Mutations in an antibody Fv designed against an XRE family transcriptional regulator

The starting design was an antibody Fv modelled against a mostly helical face of an XRE family transcriptional regulator from Rhodospirillales, possibly a single domain of that protein. All structures and binding effects described here were computed, and none was measured.

Target sequence: MILQSAYGILSHVGVCNTKAQFSRDWLGASPSYFTSMEARQRQPNMMVLMGLAARLELLVDRLAGDPRYQDQRGLLERLLGDLWDDMRARALAAAPKCRAAGLCQ

Starting design: VH: QVQLQQWGAGLLKPSETLSLTCGVYGESFSGNYWSWVRQPPGKRLEWIGEINHSGFAYYHPSLKSRVTISLDMSKNQFSLNLTSVTAADTAVYFCARISREFISRLDPWGQGTLVTVSS VL: DIQMTQSPSFVSASVGDRVTITCRASQGGYARVAWYQQKPGKAPKLVIYAAILLQSGVPSRFSGSGSGTEFTLTISSLQPEDFATYYCQHRSNDWSFGQGTKLEIK

Structure prediction before any mutation:
Amino acid sequence: MILQSAYGILSHVGVCNTKAQFSRDWLGASPSYFTSMEARQRQPNMMVLMGLAARLELLVDRLAGDPRYQDQRGLLERLLGDLWDDMRARALAAAPKCRAAGLCQ
Amino acid sequence: QVQLQQWGAGLLKPSETLSLTCGVYGESFSGNYWSWVRQPPGKRLEWIGEINHSGFAYYHPSLKSRVTISLDMSKNQFSLNLTSVTAADTAVYFCARISREFISRLDPWGQGTLVTVSS
Amino acid sequence: DIQMTQSPSFVSASVGDRVTITCRASQGGYARVAWYQQKPGKAPKLVIYAAILLQSGVPSRFSGSGSGTEFTLTISSLQPEDFATYYCQHRSNDWSFGQGTKLEIK
């Protein structure tokens, strides 16, 4: 699950210590949101994913040019890329006319 | 279209350093990620590592102590060094592009280089 | 990290058959699965990415499906050029490939 990857990386980087904090501060949701999604193997809605992506972009920008955080920034950029891949794939799958017509390639 | 071509020595003795180079043709080097993958004879593909356009390299944990991936922006090339090789490192080695548009896929691939570590 | 397990390891099929290959992830909730075709002596060729999206230039008889832990590659009507080994792949912290499924002519 992309949220598990995000939690793991944000914990490793040191900006997030608990699953409840991740839900509130990074997902903009109730403290139990992440653990509930894990238990049910659900996909978060696009608004949650977009909010996470936006907050990750802000973090990546804050670390820009600081050699002390080169590795952390690299990990966060990889995560941000994966998050965008998931969002684009889901958006494209939800548009049947685009697939049939080839207009959204 | 983008093409990857690779070269380097294919026959090594144990303890030597594997060194391969991948040249990128038909596209600017910047903006993409670049990876190395290997395939031991008759076995599955194994990802080795990747490097982004900023020089951040990320390696498979089992190889991290022996592997270096480097960029040469002026030649539009990237390289793989794997030190202290053993027979277990015998494989076909491939370079591959990770496109910035969808980073969860490898396309295109280089032609492959068989590296044999003799006993 | 994530382990990818393919089944079956081997398929014997005839031209025109429908073939289904399954890949299971050790952890669920991922949609970032790709499928590759590899012929002997050649580099892998991307067929499907993001679990369901067909790579440009790949025939429409190939399709991908799945979510959570289970992902499937389907060839709706097997052609002579489709006999190859197929690998699933996932990316998270590491890239993880399945062990492969060899598709041979019956």

Binder residues carry H: or L: for the heavy or light chain and are numbered sequentially along each, while target residues have no prefix. In CDR-H2, H:F56 and H:Y58 lay against the helical stretch from D71 to R78, and H:E50 formed a salt bridge with R78. CDR-H3 covered G81 to R88. The light chain paired L:R32 and L:R91 with D82 and also reached M1, A89, L92 and A93. Each trial mutated the best design so far, called the incumbent, and was compared with it.

Trial 1 combined L:G29F and L:R32F. The glycine had grazed M1, Q41 and Q43, while the arginine had lain against D82, D85 and D86, ion-paired with D82. The variant was predicted to reduce affinity and was dropped. It gave no reliable pose. A phenyl ring probably suited this acidic patch poorly, although bulk at L:29 could also have been responsible.

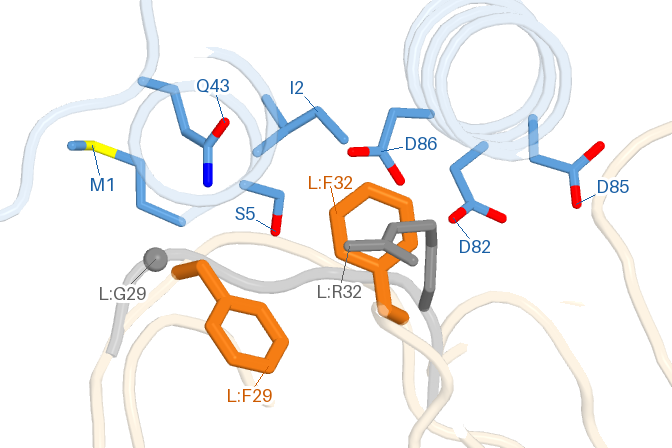
L:G29F and L:R32F near M1, Q43, D82, D85 and D86, with the designs superposed; old side chains are gray, new ones orange and target residues blue. Each close-up shows one of several predicted models, with close polar atoms joined by dashes; the text goes by what most predictions agree on, which may be fewer bonds.

Trial 2 tested H:S104K, at a serine that had hydrogen-bonded to D85 through both side chain and backbone. The mutation improved predicted binding and was carried forward. The lysine kept the backbone bond, formed salt bridges with D82 and D85, and hydrogen-bonded to the G81 backbone. The pose shifted: H:F102 took over from H:E101 in bonding to R88, and H:I103 moved from G81 toward D85 and R88. A long cationic side chain likely helped by reaching both aspartates.

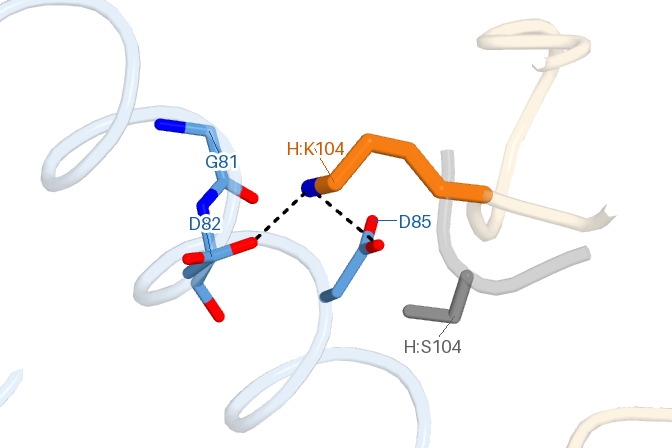
H:S104K with G81, D82 and D85, the designs superposed.

Trial 3 introduced H:F102D, where the ring had rested on R88 and L92 and the backbone had bonded to R88. This binder was expected to bind far less avidly than the incumbent and was discarded. No dependable complex emerged. Aspartate might have paired with R88, but the result suggests that nonpolar cover for the leucine and the arginine's stem mattered more.

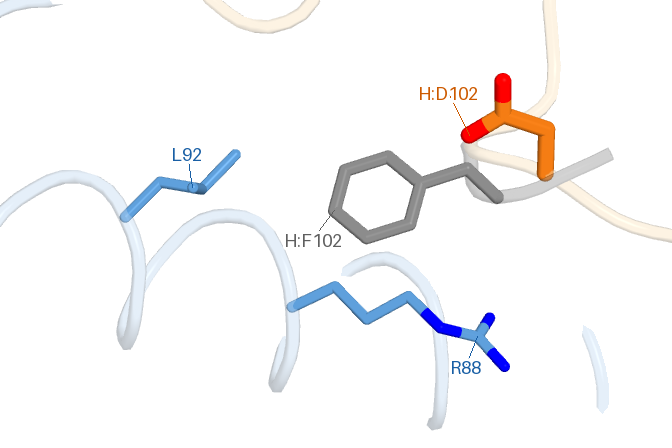
H:F102D with R88 and L92, the designs superposed.

Trial 4 paired L:Y30S with L:A31G. The tyrosine by then lay against Q43, D86 and R90, and the alanine just reached A89. The mutations were predicted to give the target a tighter partner, and both were kept. L:S30 sat against D86 and hydrogen-bonded to it, while L:G31 remained marginally in contact with A89. A small hydroxyl side chain may have fitted the carboxylate better than a large ring, but the two effects were not separated.

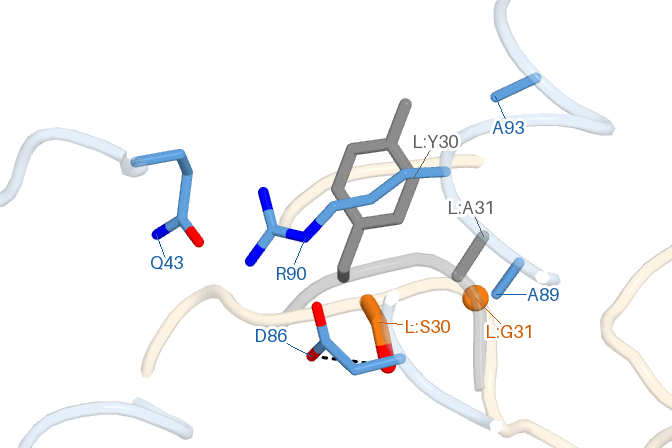
L:Y30S and L:A31G with Q43, D86, A89, R90 and A93.

Trial 5 made L:G28D, at a glycine that skimmed Q43, and L:L53K, at a leucine resting on L92. The pair was computed to enhance affinity and joined the incumbent. L:D28 gained a hydrogen bond to Q43, and L:K53 still lay against L92, presumably through its aliphatic stem. The new bond was a plausible source of the gain, though neither mutation was tested alone.

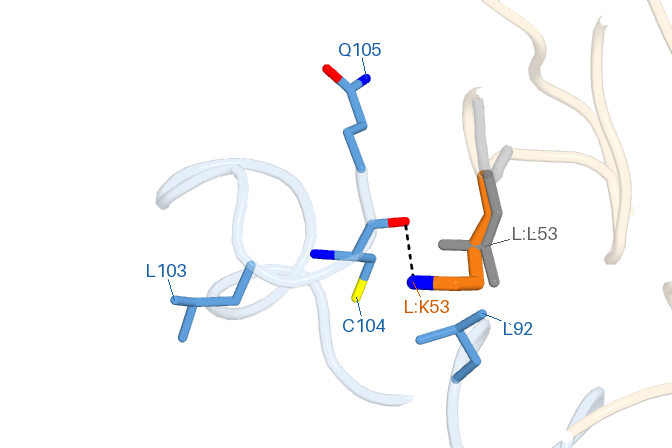
L:L53K with L92, L103, C104 and Q105.

Trial 6 combined L:R32S, L:I52E and L:L54I. The arginine had contacted D85 and was now salt-bridged to D86, the isoleucine had touched L92, and the leucine had no lasting target contact. Together they greatly weakened predicted binding and were rejected. The binder could not be placed with confidence. Removing a cation from the acidic patch and setting a carboxylate beside a leucine were both plausible causes.

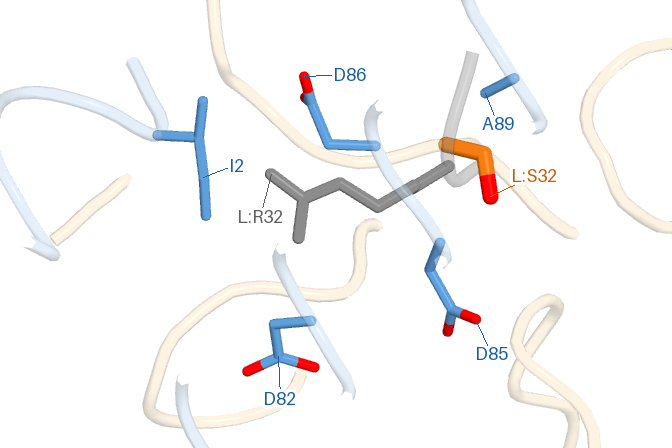
L:R32S with I2, D82, D85, D86 and A89, the designs superposed.

Trial 7 tested L:D28M alone, replacing the aspartate that hydrogen-bonded to Q43. The resulting binder was expected to bind far less avidly than the incumbent, so the aspartate stayed. No reliable pose was found. Methionine is a poor hydrogen-bond partner, but earlier designs had docked with glycine here, so its greater length or nonpolar character probably added to the loss.

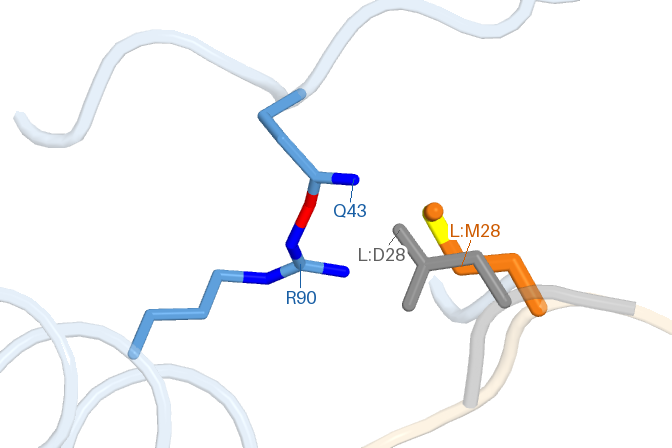
L:D28M with Q43 and R90, the designs superposed.

Trial 8 introduced L:R91W and L:N93E in CDR-L3. The arginine had paired with D82 while lying near the like-charged R78, and the asparagine's backbone had bonded to R78. These mutations were predicted to make the Fv a much looser partner and were not kept. The docking was uncertain. Any relief of repulsion from R78 may have been outweighed by losing the salt bridge, or by the larger side chains at either position.

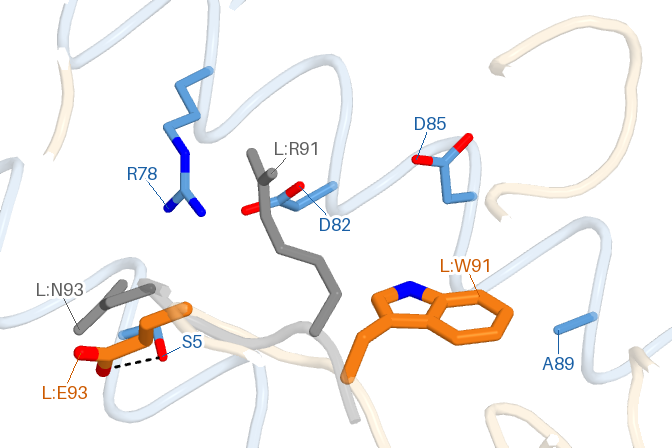
L:R91W and L:N93E with S5, R78, D82, D85 and A89.

Trial 9 made H:F56S, L:D28G and L:R91Y. The phenylalanine had covered D71, G74 and L75, the aspartate had bonded to Q43, and the arginine had paired with D82. The variant was computed to reduce affinity sharply and was dropped. It had no trustworthy pose. Interactions were removed from separate parts of the interface at once, so no single mutation could be blamed.

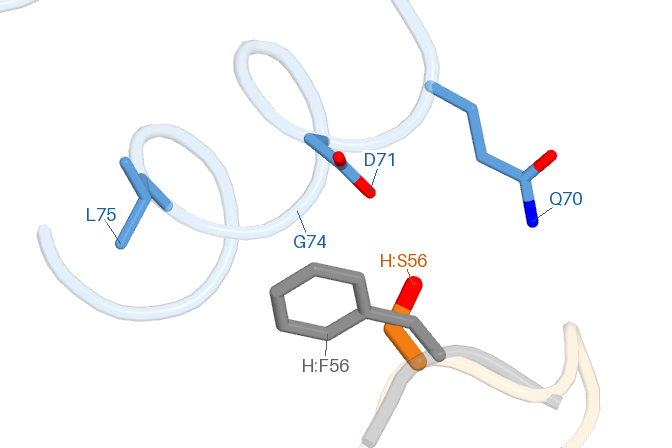
H:F56S with Q70, D71, G74 and L75.

Trial 10 paired H:Y58G with L:G31K. The tyrosine had lain across L75 and R78, and the glycine had only brushed A89. The pair severely weakened predicted binding, and the incumbent stood. No credible complex was modelled. Glycine would leave the tyrosine's patch uncovered, while lysine may have crowded the light-chain loop against the helix.

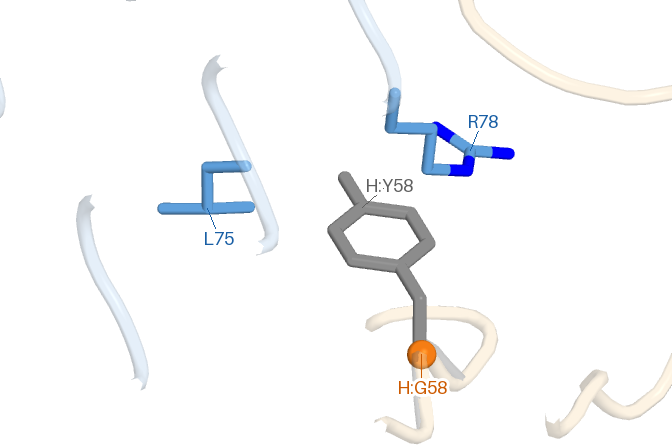
H:Y58G with L75 and R78, the designs superposed.

Trial 11 combined H:N52K, H:S99N and L:N93D. Neither heavy-chain residue had touched the target consistently, and L:N93 had bonded to R78 through its backbone. This binder was expected to bind more avidly than the incumbent and replaced it. H:K52 formed a salt bridge with E77, and L:D93 added a hydrogen bond to S5 while keeping the bond to R78. H:N99 made no persistent contact, and L:K53 largely came away from L92. The new polar pairings probably explained the gain, in unknown proportions.

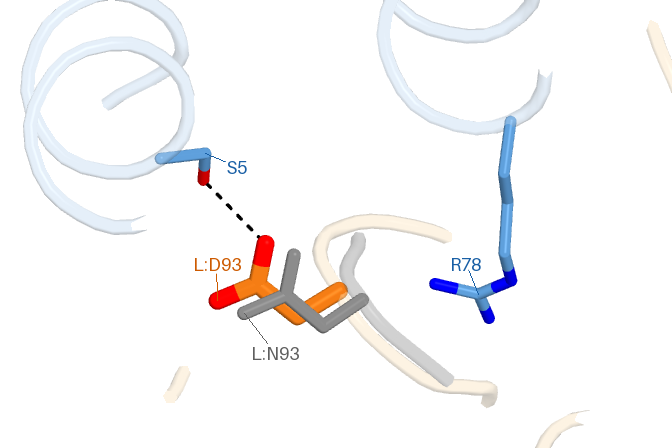
L:N93D with S5 and R78.

Trial 12 tested H:F56S with L:K53I. The ring had still covered D71, G74 and L75, whereas the lysine made only slight contact with L92. The mutations were predicted to leave the target with a far looser partner and were rejected. The Fv adopted a different pose, with H:S56 making no stable contact and L:I53 lying on S5, G8 and I9. Loss of the aromatic anchor may have released the original pose, or the isoleucine may have favored another.

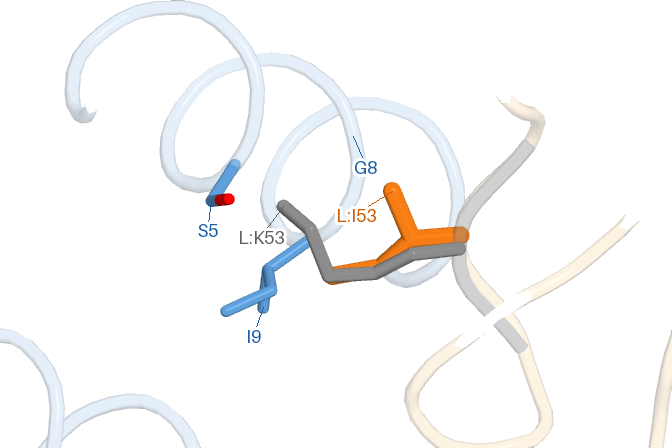
L:K53I with S5, G8 and I9, the designs superposed.

Trial 13 made L:D28G and L:K53N. The aspartate now rested against Q43 without its hydrogen bond, and the lysine remained at the edge of L92. The variant was computed to lower affinity greatly and was discarded. No dependable pose was obtained, and such modest contacts did not explain so large a loss.

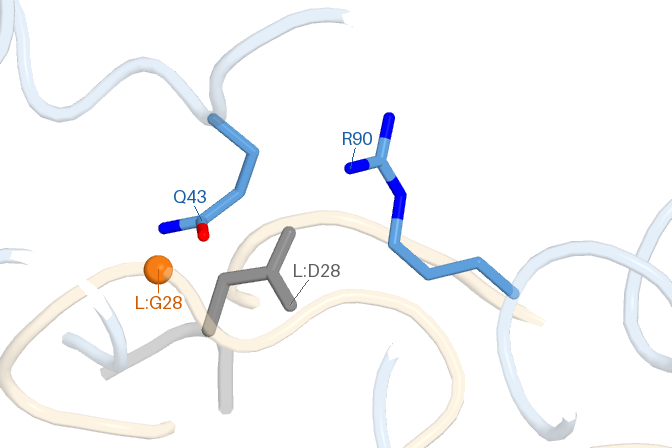
L:D28G with Q43 and R90.

Trial 14 introduced H:Y58W, H:I103Q and L:R91K. The tyrosine had contacted L75 and R78, the isoleucine D85, R88 and A89, and the arginine had paired with D82. The combination strongly weakened predicted binding and was not retained. Its placement was unreliable. Although ring character and charge were preserved at H:58 and L:91, altered shapes there or a polar amide at H:103 could have spoiled the fit.

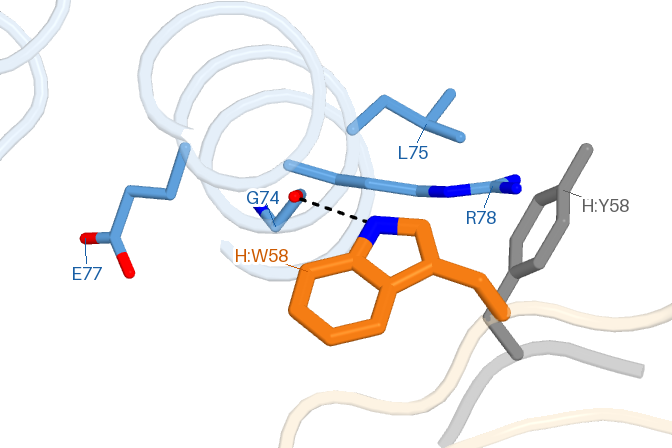
H:Y58W with G74, L75, E77 and R78.

Trial 15 paired L:G29L with L:G31S, at glycines that lightly touched D86 and R90, and A89, respectively. This binder was expected to bind far less avidly than the incumbent and was dropped. It yielded no reliable pose. CDR-L1 may have needed glycine's small size or flexibility, perhaps chiefly at L:29, since alanine had earlier been accommodated at L:31.

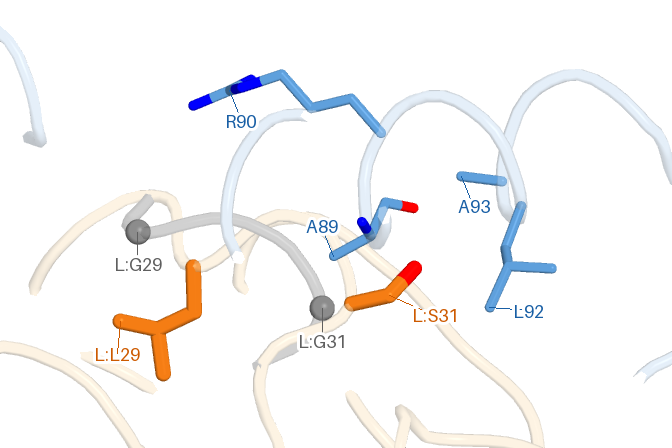
L:G29L and L:G31S with A89, R90, L92 and A93, the designs superposed.

The best design was therefore the one from trial 11, carrying H:N52K, H:S99N, H:S104K, L:G28D, L:Y30S, L:A31G, L:L53K and L:N93D. It was predicted to bind far better than the starting design, with a confidently modelled interface.

Final design: VH: QVQLQQWGAGLLKPSETLSLTCGVYGESFSGNYWSWVRQPPGKRLEWIGEIKHSGFAYYHPSLKSRVTISLDMSKNQFSLNLTSVTAADTAVYFCARINREFIKRLDPWGQGTLVTVSS VL: DIQMTQSPSFVSASVGDRVTITCRASQDGSGRVAWYQQKPGKAPKLVIYAAIKLQSGVPSRFSGSGSGTEFTLTISSLQPEDFATYYCQHRSDDWSFGQGTKLEIK

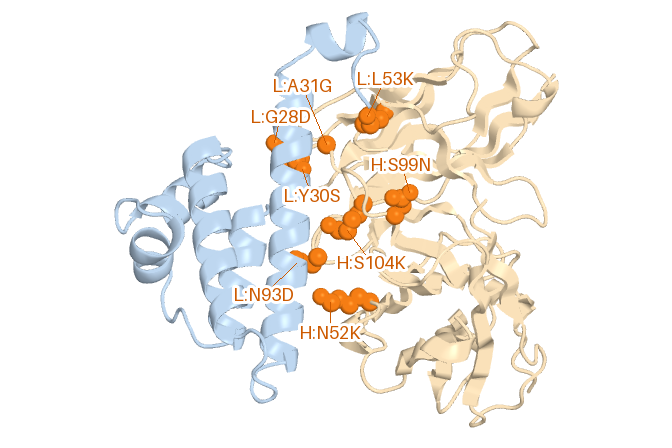
The whole final complex, with the target pale blue, the binder pale orange and side chains that differ from the start as orange spheres.

Overall, the predictions favored a binder that met the acidic patch of D82, D85 and D86 with the cations H:K104, L:R32 and L:R91 and the small hydroxyl of L:S30. Further along the helices, H:K52 and H:E50 matched the charges of E77 and R78. Nonpolar contacts flanked this polar center: aromatic H:F56 and H:Y58 around G74, L75 and R78, and H:F102, H:I103 and L:I52 around R88, A89 and L92. At the edges, the models favored aspartate at L:28 by Q43 and at L:93 by S5, with glycine at L:29 and L:31.

Single mutations gave the clearest support for lysine at H:104, and against aspartate at H:102 and methionine at L:28. On the weaker evidence of combined mutations, the predictions also argued against replacing the light-chain arginines, removing the CDR-H2 rings or adding bulk at the CDR-L1 glycines.